Q: The target is a class I SAM-dependent methyltransferase from Bacillales, with the sequence: MGGLTYIDFLAKFGVGGAHPGGIPLTKNMLTGENITKNTAILDAGCGTGQTTAYLSQQYNANVYGLELNPIMLEKAKTRFETLQLPIQLFQGSIEDIPFEDQTFDIILSESVLAFVNKPTALREFYRVLKSGGRLIANEMTINTKLSPLEEAEIKKFYGLDSLLLEEDWKRILETTGFQNIELQSQPQTMSQGNPAQEFNFSKNFEPELFDILNQHGNIVIKYHDILSYRTIFCTKL

The starting minibinder is: MEDDDENEDQKEKIEKAIEELRKINKRLIKLKKKFRKIRKAKDDDDDDDEIKKIIKEFQKLMSKFFKLERELLRRV

A: Every structure and every effect on binding discussed here is a computed prediction, not a measurement.

Q: The first candidate combines Leu21Gln, Leu28Phe, Phe58Tyr and Leu72Lys. The original Phe58 sits among target Phe9, Phe13, Phe205, Leu209, Phe210 and Leu213, while the leucines meet target Ile221, Leu213 with Asn214, and, faintly, His224. What happens?

A: It is expected to be a much weaker binder, so the start remains the baseline. Tyr58 keeps only target Phe210, and Phe28 loses target Asn214. Adding polar groups to a largely greasy face may be costly, but no single replacement can be blamed.

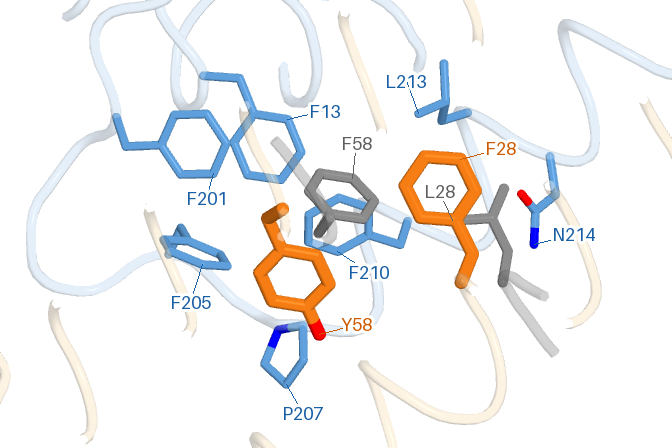
Phe58Tyr and Leu28Phe near target Phe210 and Leu213, with old side chains gray, new ones orange and target residues blue. Each close-up shows one of several predicted models, with close polar atoms joined by dashes; some don't hold up in repeat predictions, and the text doesn't count them.

Q: What about Arg36Phe and Asp46Gln? Arg36 grazes target Pro207 and Glu208, and Asp46, in the binder's loop, grazes target Asn204.

A: Predicted binding is about the same, and neither is kept. Phe36 rests against target Pro207, while Gln46 finds no steady partner. Both positions seem peripheral.

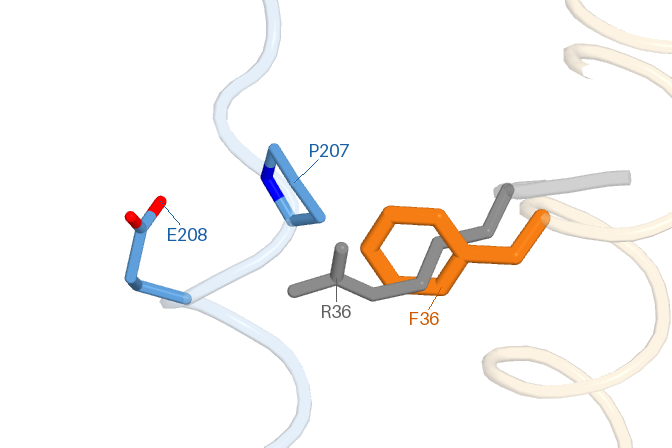
Arg36Phe beside target Pro207 and Glu208.

Q: Next are Leu73Phe and Arg74Phe, late in the second helix. Leu73 skims target Pro20 and Leu227, and Arg74 lies against target Gln188 and Ser191.

A: No real change is expected, so the baseline stays. Phe73 reaches target Pro20, Val220, Leu227 and Tyr229, and Phe74 covers target Pro20, Gly21, Leu25 and Gln186. The added contact brings no evident benefit.

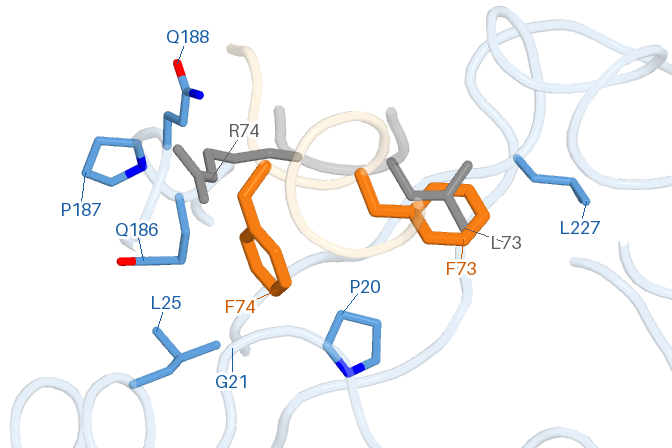
Arg74Phe and Leu73Phe with target Pro20, Gln186 and Leu227.

Q: And Arg22Leu, Phe35Met, Phe66Tyr and Arg74Ile? Arg22 touches target Ile221; Phe35, target Phe205, Pro207 and Phe210; Phe66, target Phe9 and Phe199; and Arg74, target Gln188 and Ser191.

A: This candidate is predicted to match the baseline and is set aside. Leu22 and Met35 keep the same partners, suggesting that other nonpolar side chains can serve there. Tyr66 hydrogen-bonds to target Tyr6 but leaves Phe199, and Ile74 swaps target Gln188 for Gln186.

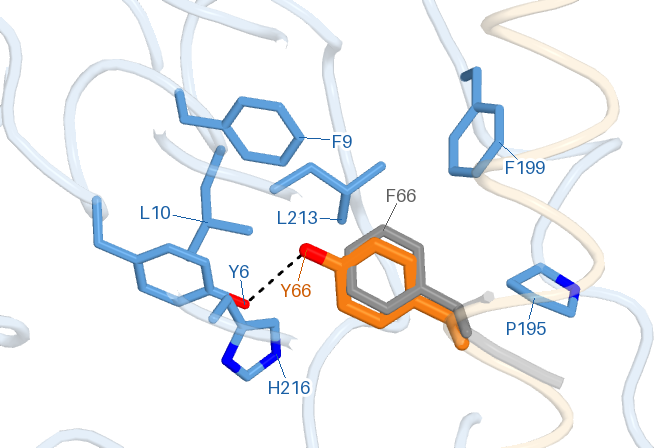
Phe66Tyr among target Tyr6, Phe9 and Phe199.

Q: Now take Leu28Ile, Phe58Ile, Arg70Ser and Val76Asn. Leu28 meets target Leu213 and Asn214, and Phe58 occupies the target's aromatic cluster. Arg70 only brushes the target near Pro20, as Val76 does near Gln186.

A: The result is expected to be a stronger binder, and all four enter the baseline. Asn76 hydrogen-bonds to the backbone of target His224 and Leu227, possibly anchoring the binder's tail. Ile28 and Ile58 both meet target Phe210, and Ser70 settles against target Pro20. Like Tyr58, Ile58 gives up much of the cluster, so that loss alone probably does not explain the first candidate.

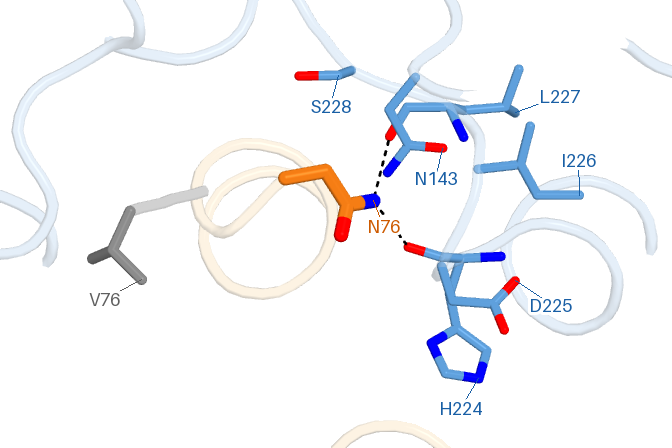
Val76Asn near target His224 and Leu227, with the old binder laid onto the new pose.

Q: What do Ile18Met, Ile28Leu, Phe65Leu and Phe66Leu do? The isoleucines touch target Ile221 with His224, and Phe210 with Leu213. Phe65 covers target His216 and Gly217, and Phe66 meets target Phe9, Val15, Gln197 and Phe199.

A: Predicted binding holds level, and none is adopted. Met18 keeps its partners, Leu28 and Leu65 lean on target Leu213, and Leu66 makes only slight contact. Neither aromatic ring appears essential.

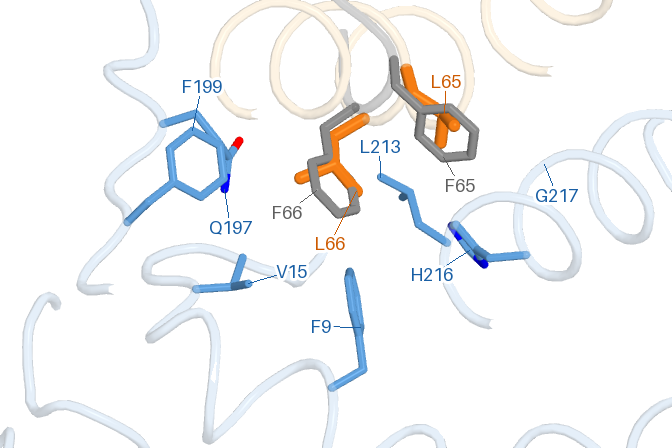
Phe66Leu and Phe65Leu near target Phe9, Phe199 and His216.

Q: Consider Ile29Gln, Leu31Arg, Lys32Leu and Met62Gln. Ile29 touches target Asn214, Leu31 grazes target Phe210, and Lys32 forms a salt bridge with target Asp211. Met62 nestles among target Phe9, Phe13, Phe199 and Leu213.

A: A weaker binder is expected, so the baseline stands. The binder shifts, Leu32 cannot form the salt bridge, and Gln29 and Arg31 make little or no contact. Gln62 hydrogen-bonds to target Gln197 but leaves Phe9 and Phe13, plausibly because an amide suits that oily pocket poorly.

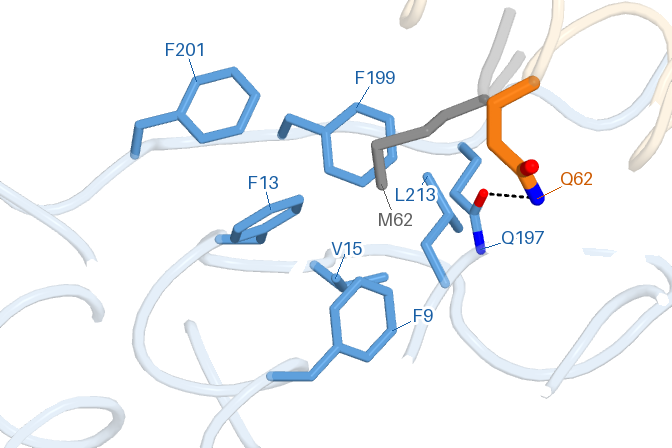
Met62Gln with target Phe9, Phe13, Gln197 and Phe199.

Q: How about Leu21Phe and Glu69Asp? Leu21 touches target Ile221, while Glu69 hydrogen-bonds to target His216 and lies along Val220.

A: This pair is expected to make a weaker binder and is dropped. Phe21 spreads over target Gly217, Val220 and Ile221, and the shorter Asp69 keeps the hydrogen bond but loses target Val220. Binder Asn25 also loses its bond to the backbone of target Asn214. Crowding at 21 or reduced reach at 69 could be responsible.

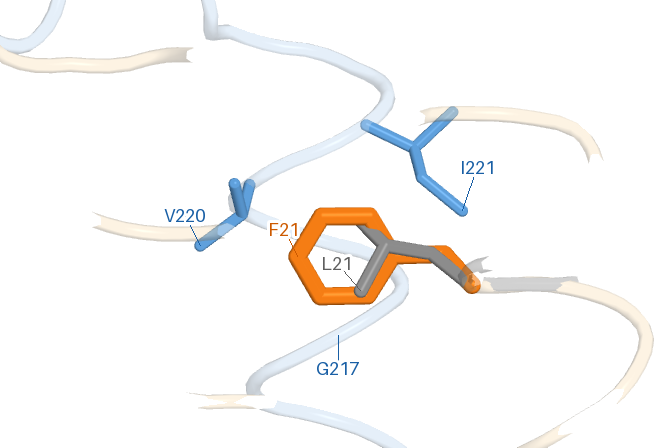
Leu21Phe against target Gly217, Val220 and Ile221.

Q: Then come Arg39Trp, Phe65Tyr, Lys67Ala and Ser70Trp. Arg39 hydrogen-bonds to the backbone of target Phe205, Phe65 covers target His216 and Gly217, Lys67 skims target Ser191, and Ser70 touches target Pro20.

A: The prediction hardly moves, and the baseline is retained. Trp39 preserves the backbone bond, Tyr65 adds one to target Gly217, and Ala67 has no steady partner. Trp70 extends to target Leu25 and Met190, so there seems to be room for bulk but little reward.

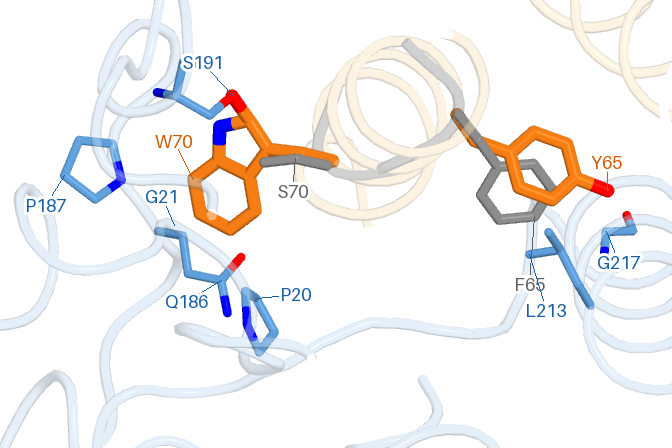
Ser70Trp and Phe65Tyr with target Pro20, Gln186 and Gly217.

Q: What of Ile18Leu and Phe35Tyr? Ile18 meets target Ile221 and His224, and Phe35 meets target Phe205, Pro207 and Phe210.

A: It is expected to be an equally strong binder, and neither is carried forward. Both keep their partners. Tyr35 gains a hydrogen bond to the backbone of target Phe205 as binder Arg39 loses its own, perhaps an even trade.

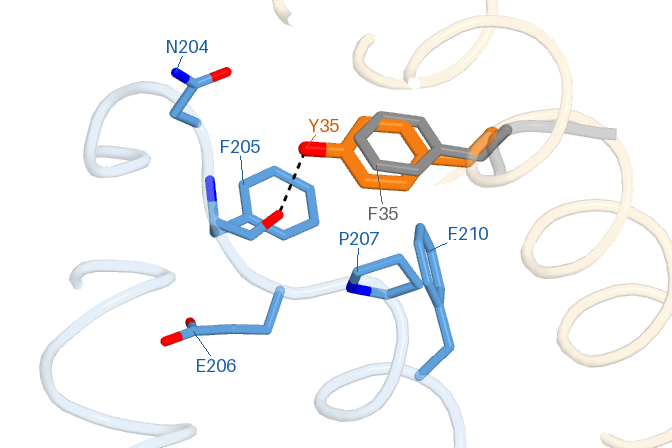
Phe35Tyr beside target Phe205, Pro207 and Phe210.

Q: And Gln59Asn with Leu73Ile? Gln59 lies against target Phe199 and Phe201, and Leu73 against target Leu227.

A: Little difference is predicted, leaving the baseline as it is. Asn59 still reaches both rings. Ile73 adds target Val220, Ser228 and Tyr229, though, as with Phe73, wider contact alone seems insufficient.

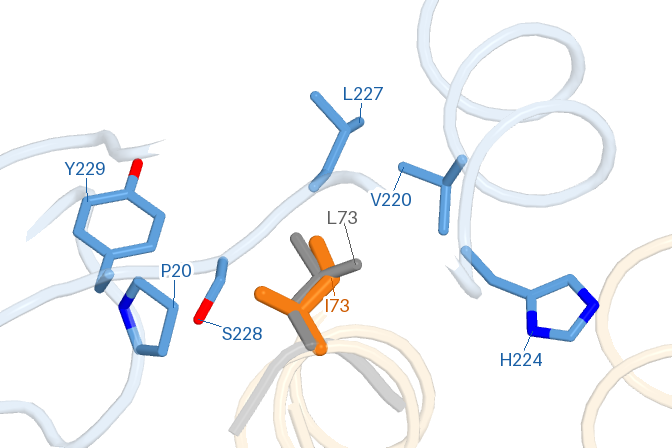
Leu73Ile among target Val220, Leu227 and Tyr229.

Q: Next are Arg22Ile and Asp46Asn. Arg22 touches target Ile221, and Asp46 now hydrogen-bonds to the backbone of target Asn204.

A: Expected strength is similar, and neither is kept. Ile22 only grazes target Ile221, and Asn46 still bonds to target Asn204. Neither original charge appears important.

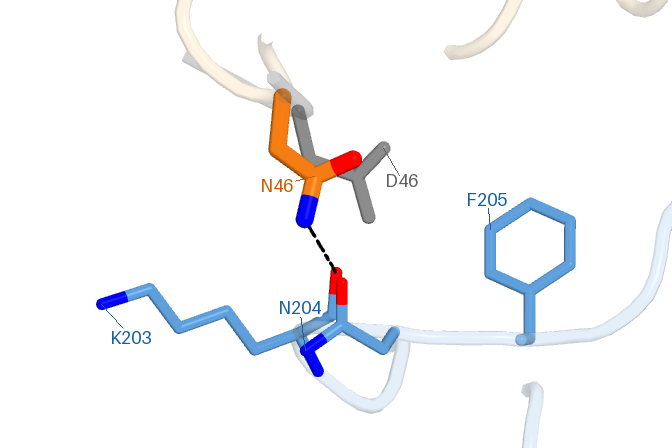
Asp46Asn near target Lys203, Asn204 and Phe205.

Q: What follows from Asp46Ile, Met62Trp, Leu72Thr and Arg74Tyr? Asp46 bonds to target Asn204, Met62 fills the pocket at target Phe9 and Phe13, and Leu72 touches target His224. Arg74 hydrogen-bonds to target Gln186, Asn194 and the Pro187 backbone.

A: The candidate is expected to be a weaker binder and is discarded. The pose moves, with Trp62 leaving target Phe9 and Phe13, possibly because it is too large. Thr72 loses steady contact, Ile46 meets target Lys203 and Phe205, and Tyr74 turns toward target Leu227 and Tyr229.

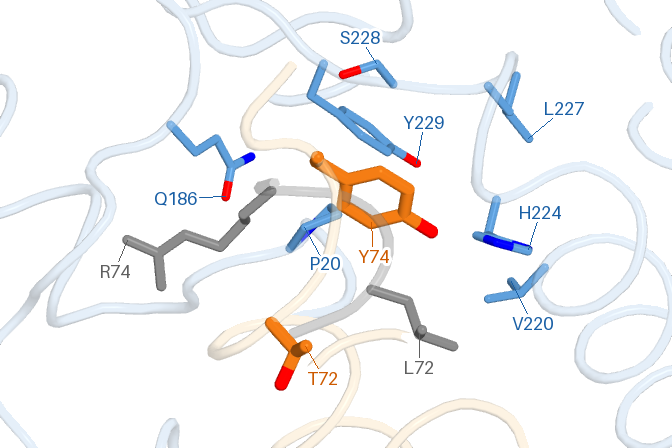
Arg74Tyr and Leu72Thr with target Gln186, His224 and Tyr229.

Q: How do Ile29Met and Arg74Met fare? Ile29 touches target Asn214, and Arg74 has its hydrogen bonds around target Gln186.

A: They leave predicted binding about even and are not adopted. Met29 keeps its partner, while Met74 trades hydrogen bonds for nonpolar contact with target Pro187 and Met190. Binder Asn76 also swaps its backbone bonds for one to target Ser185, suggesting an adaptable tail.

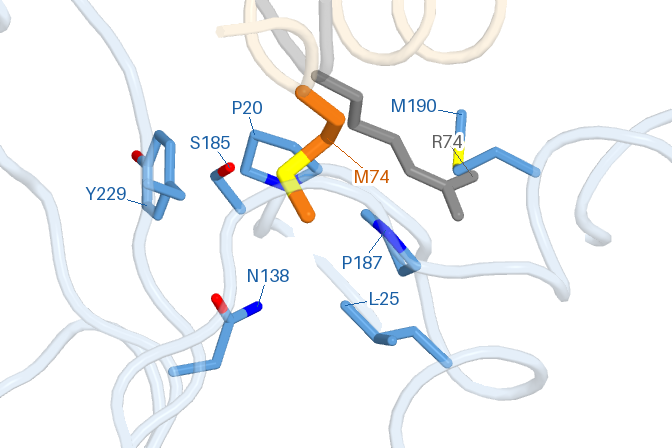
Arg74Met near target Pro20, Pro187 and Met190.

Q: Now Phe65Val and Leu73Tyr. Phe65 covers target His216 and Gly217, and Leu73 touches target Leu227.

A: Together they are expected to give a stronger binder, which becomes the baseline. Tyr73 lies against target Val220, His224, Leu227, Ser228 and Tyr229, and its backbone hydrogen-bonds to Ser228. Val65 only brushes target His216. A smaller side chain there may let the helix seat the tyrosine better, but the two effects cannot be separated.

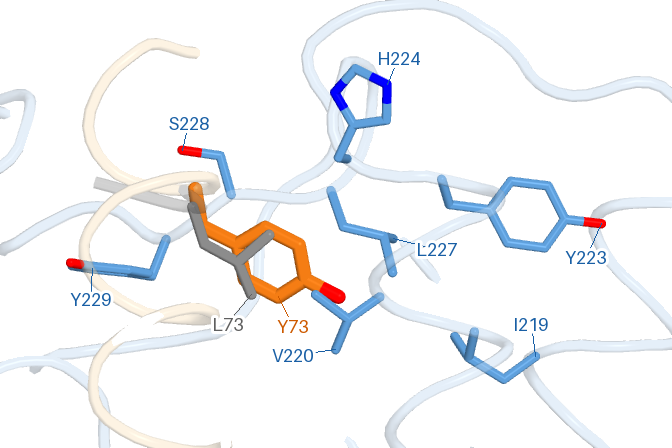
Leu73Tyr among target Val220, His224, Ser228 and Tyr229.

Q: What about Arg22Phe, Leu31Phe, Gln59Glu and Glu69Gly? Arg22 touches target Ile221, Leu31 grazes target Phe210, and Gln59 meets target Phe199 and Phe201. Glu69 bonds to target His216 and lies along Val220.

A: A far weaker binder is expected, and all four are dropped. The new phenylalanines change little locally, but Glu59 loses target Phe201 and Gly69 loses the hydrogen bond. A charge beside aromatic rings and a helix-loosening glycine are both plausible causes.

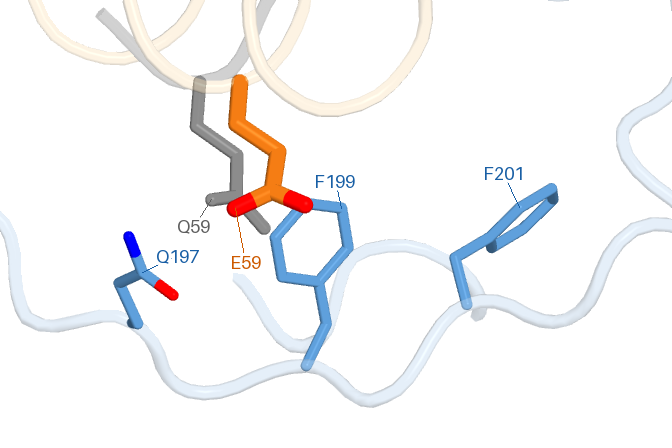
Gln59Glu with target Gln197, Phe199 and Phe201.

Q: And Lys32Arg with Gln59His? Lys32 pairs with target Asp211 and touches Pro207 and Phe210, while Gln59 meets target Phe199 and Phe201.

A: Predicted strength is essentially unchanged, as is the baseline. Arg32 forms salt bridges with target Glu208 and Asp211, and His59 keeps both rings. Either positive side chain seems adequate at 32.

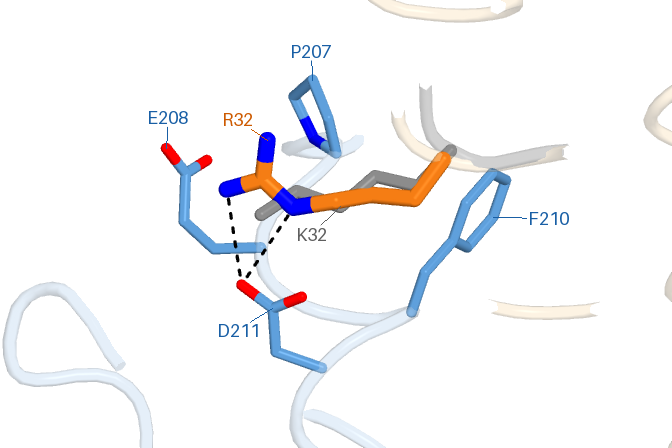
Lys32Arg beside target Glu208, Phe210 and Asp211.

Q: What happens with Met62Glu and Leu72Glu? Met62 sits among target Phe9, Phe13, Phe199, Phe201 and Leu213, and Leu72 touches target His224.

A: This is expected to be a much weaker binder, so it is not kept. The binder shifts, Glu62 abandons the pocket for target His216 and Val220, and Glu72 has no steady contact. The cost of burying a charge probably drives Glu62 out, though Glu72 may share the blame.

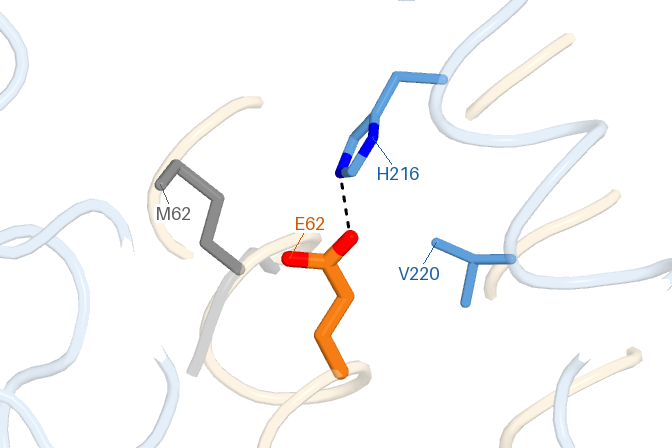
Met62Glu near target His216 and Val220, with the old binder laid onto the new pose.

Q: Which design comes out best overall?

A: The one carrying Leu28Ile, Phe58Ile, Phe65Val, Arg70Ser, Leu73Tyr and Val76Asn, which is expected to be a stronger binder than the start and has a confidently predicted interface: MEDDDENEDQKEKIEKAIEELRKINKRIIKLKKKFRKIRKAKDDDDDDDEIKKIIKEIQKLMSKVFKLESELYRRN

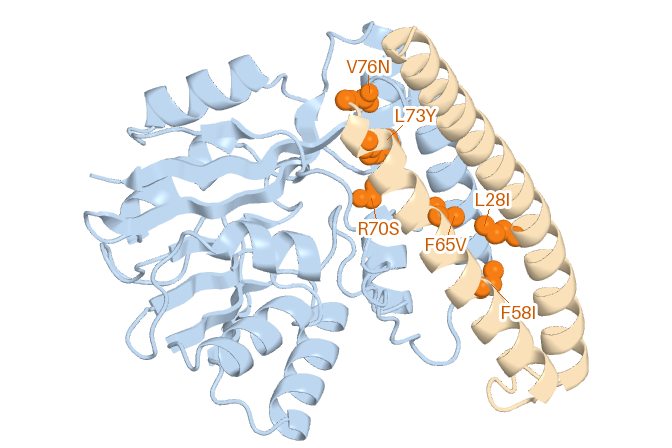
The final complex, with the target pale blue, the binder pale orange and side chains that differ from the start as orange spheres.

Q: What does this target want from a binder?

A: The predictions favor a nonpolar core, with binder Met62 in the pocket of target Phe9, Phe13, Phe199 and Leu213, and binder Ile28, Ile58 and Phe35 around target Phe210. Binder Leu21 and Leu72 suit target Ile221 and His224. Around that core, they favor a positive residue at binder position 32 for target Asp211, Asn25 for target Asn214, and Glu69 for target His216. Near the binder's tail, they favor Tyr73 along the target's Leu227 to Tyr229 strand, paired with a small Val65, and Asn76 bonding to the target's backbone.

They disfavor polar, charged or oversized side chains at binder position 62, polar ones at 72, shortening Glu69 and replacing Leu21, although each of these appears only alongside other replacements. Extra bulk at 36, 70 or 74 brings no predicted gain.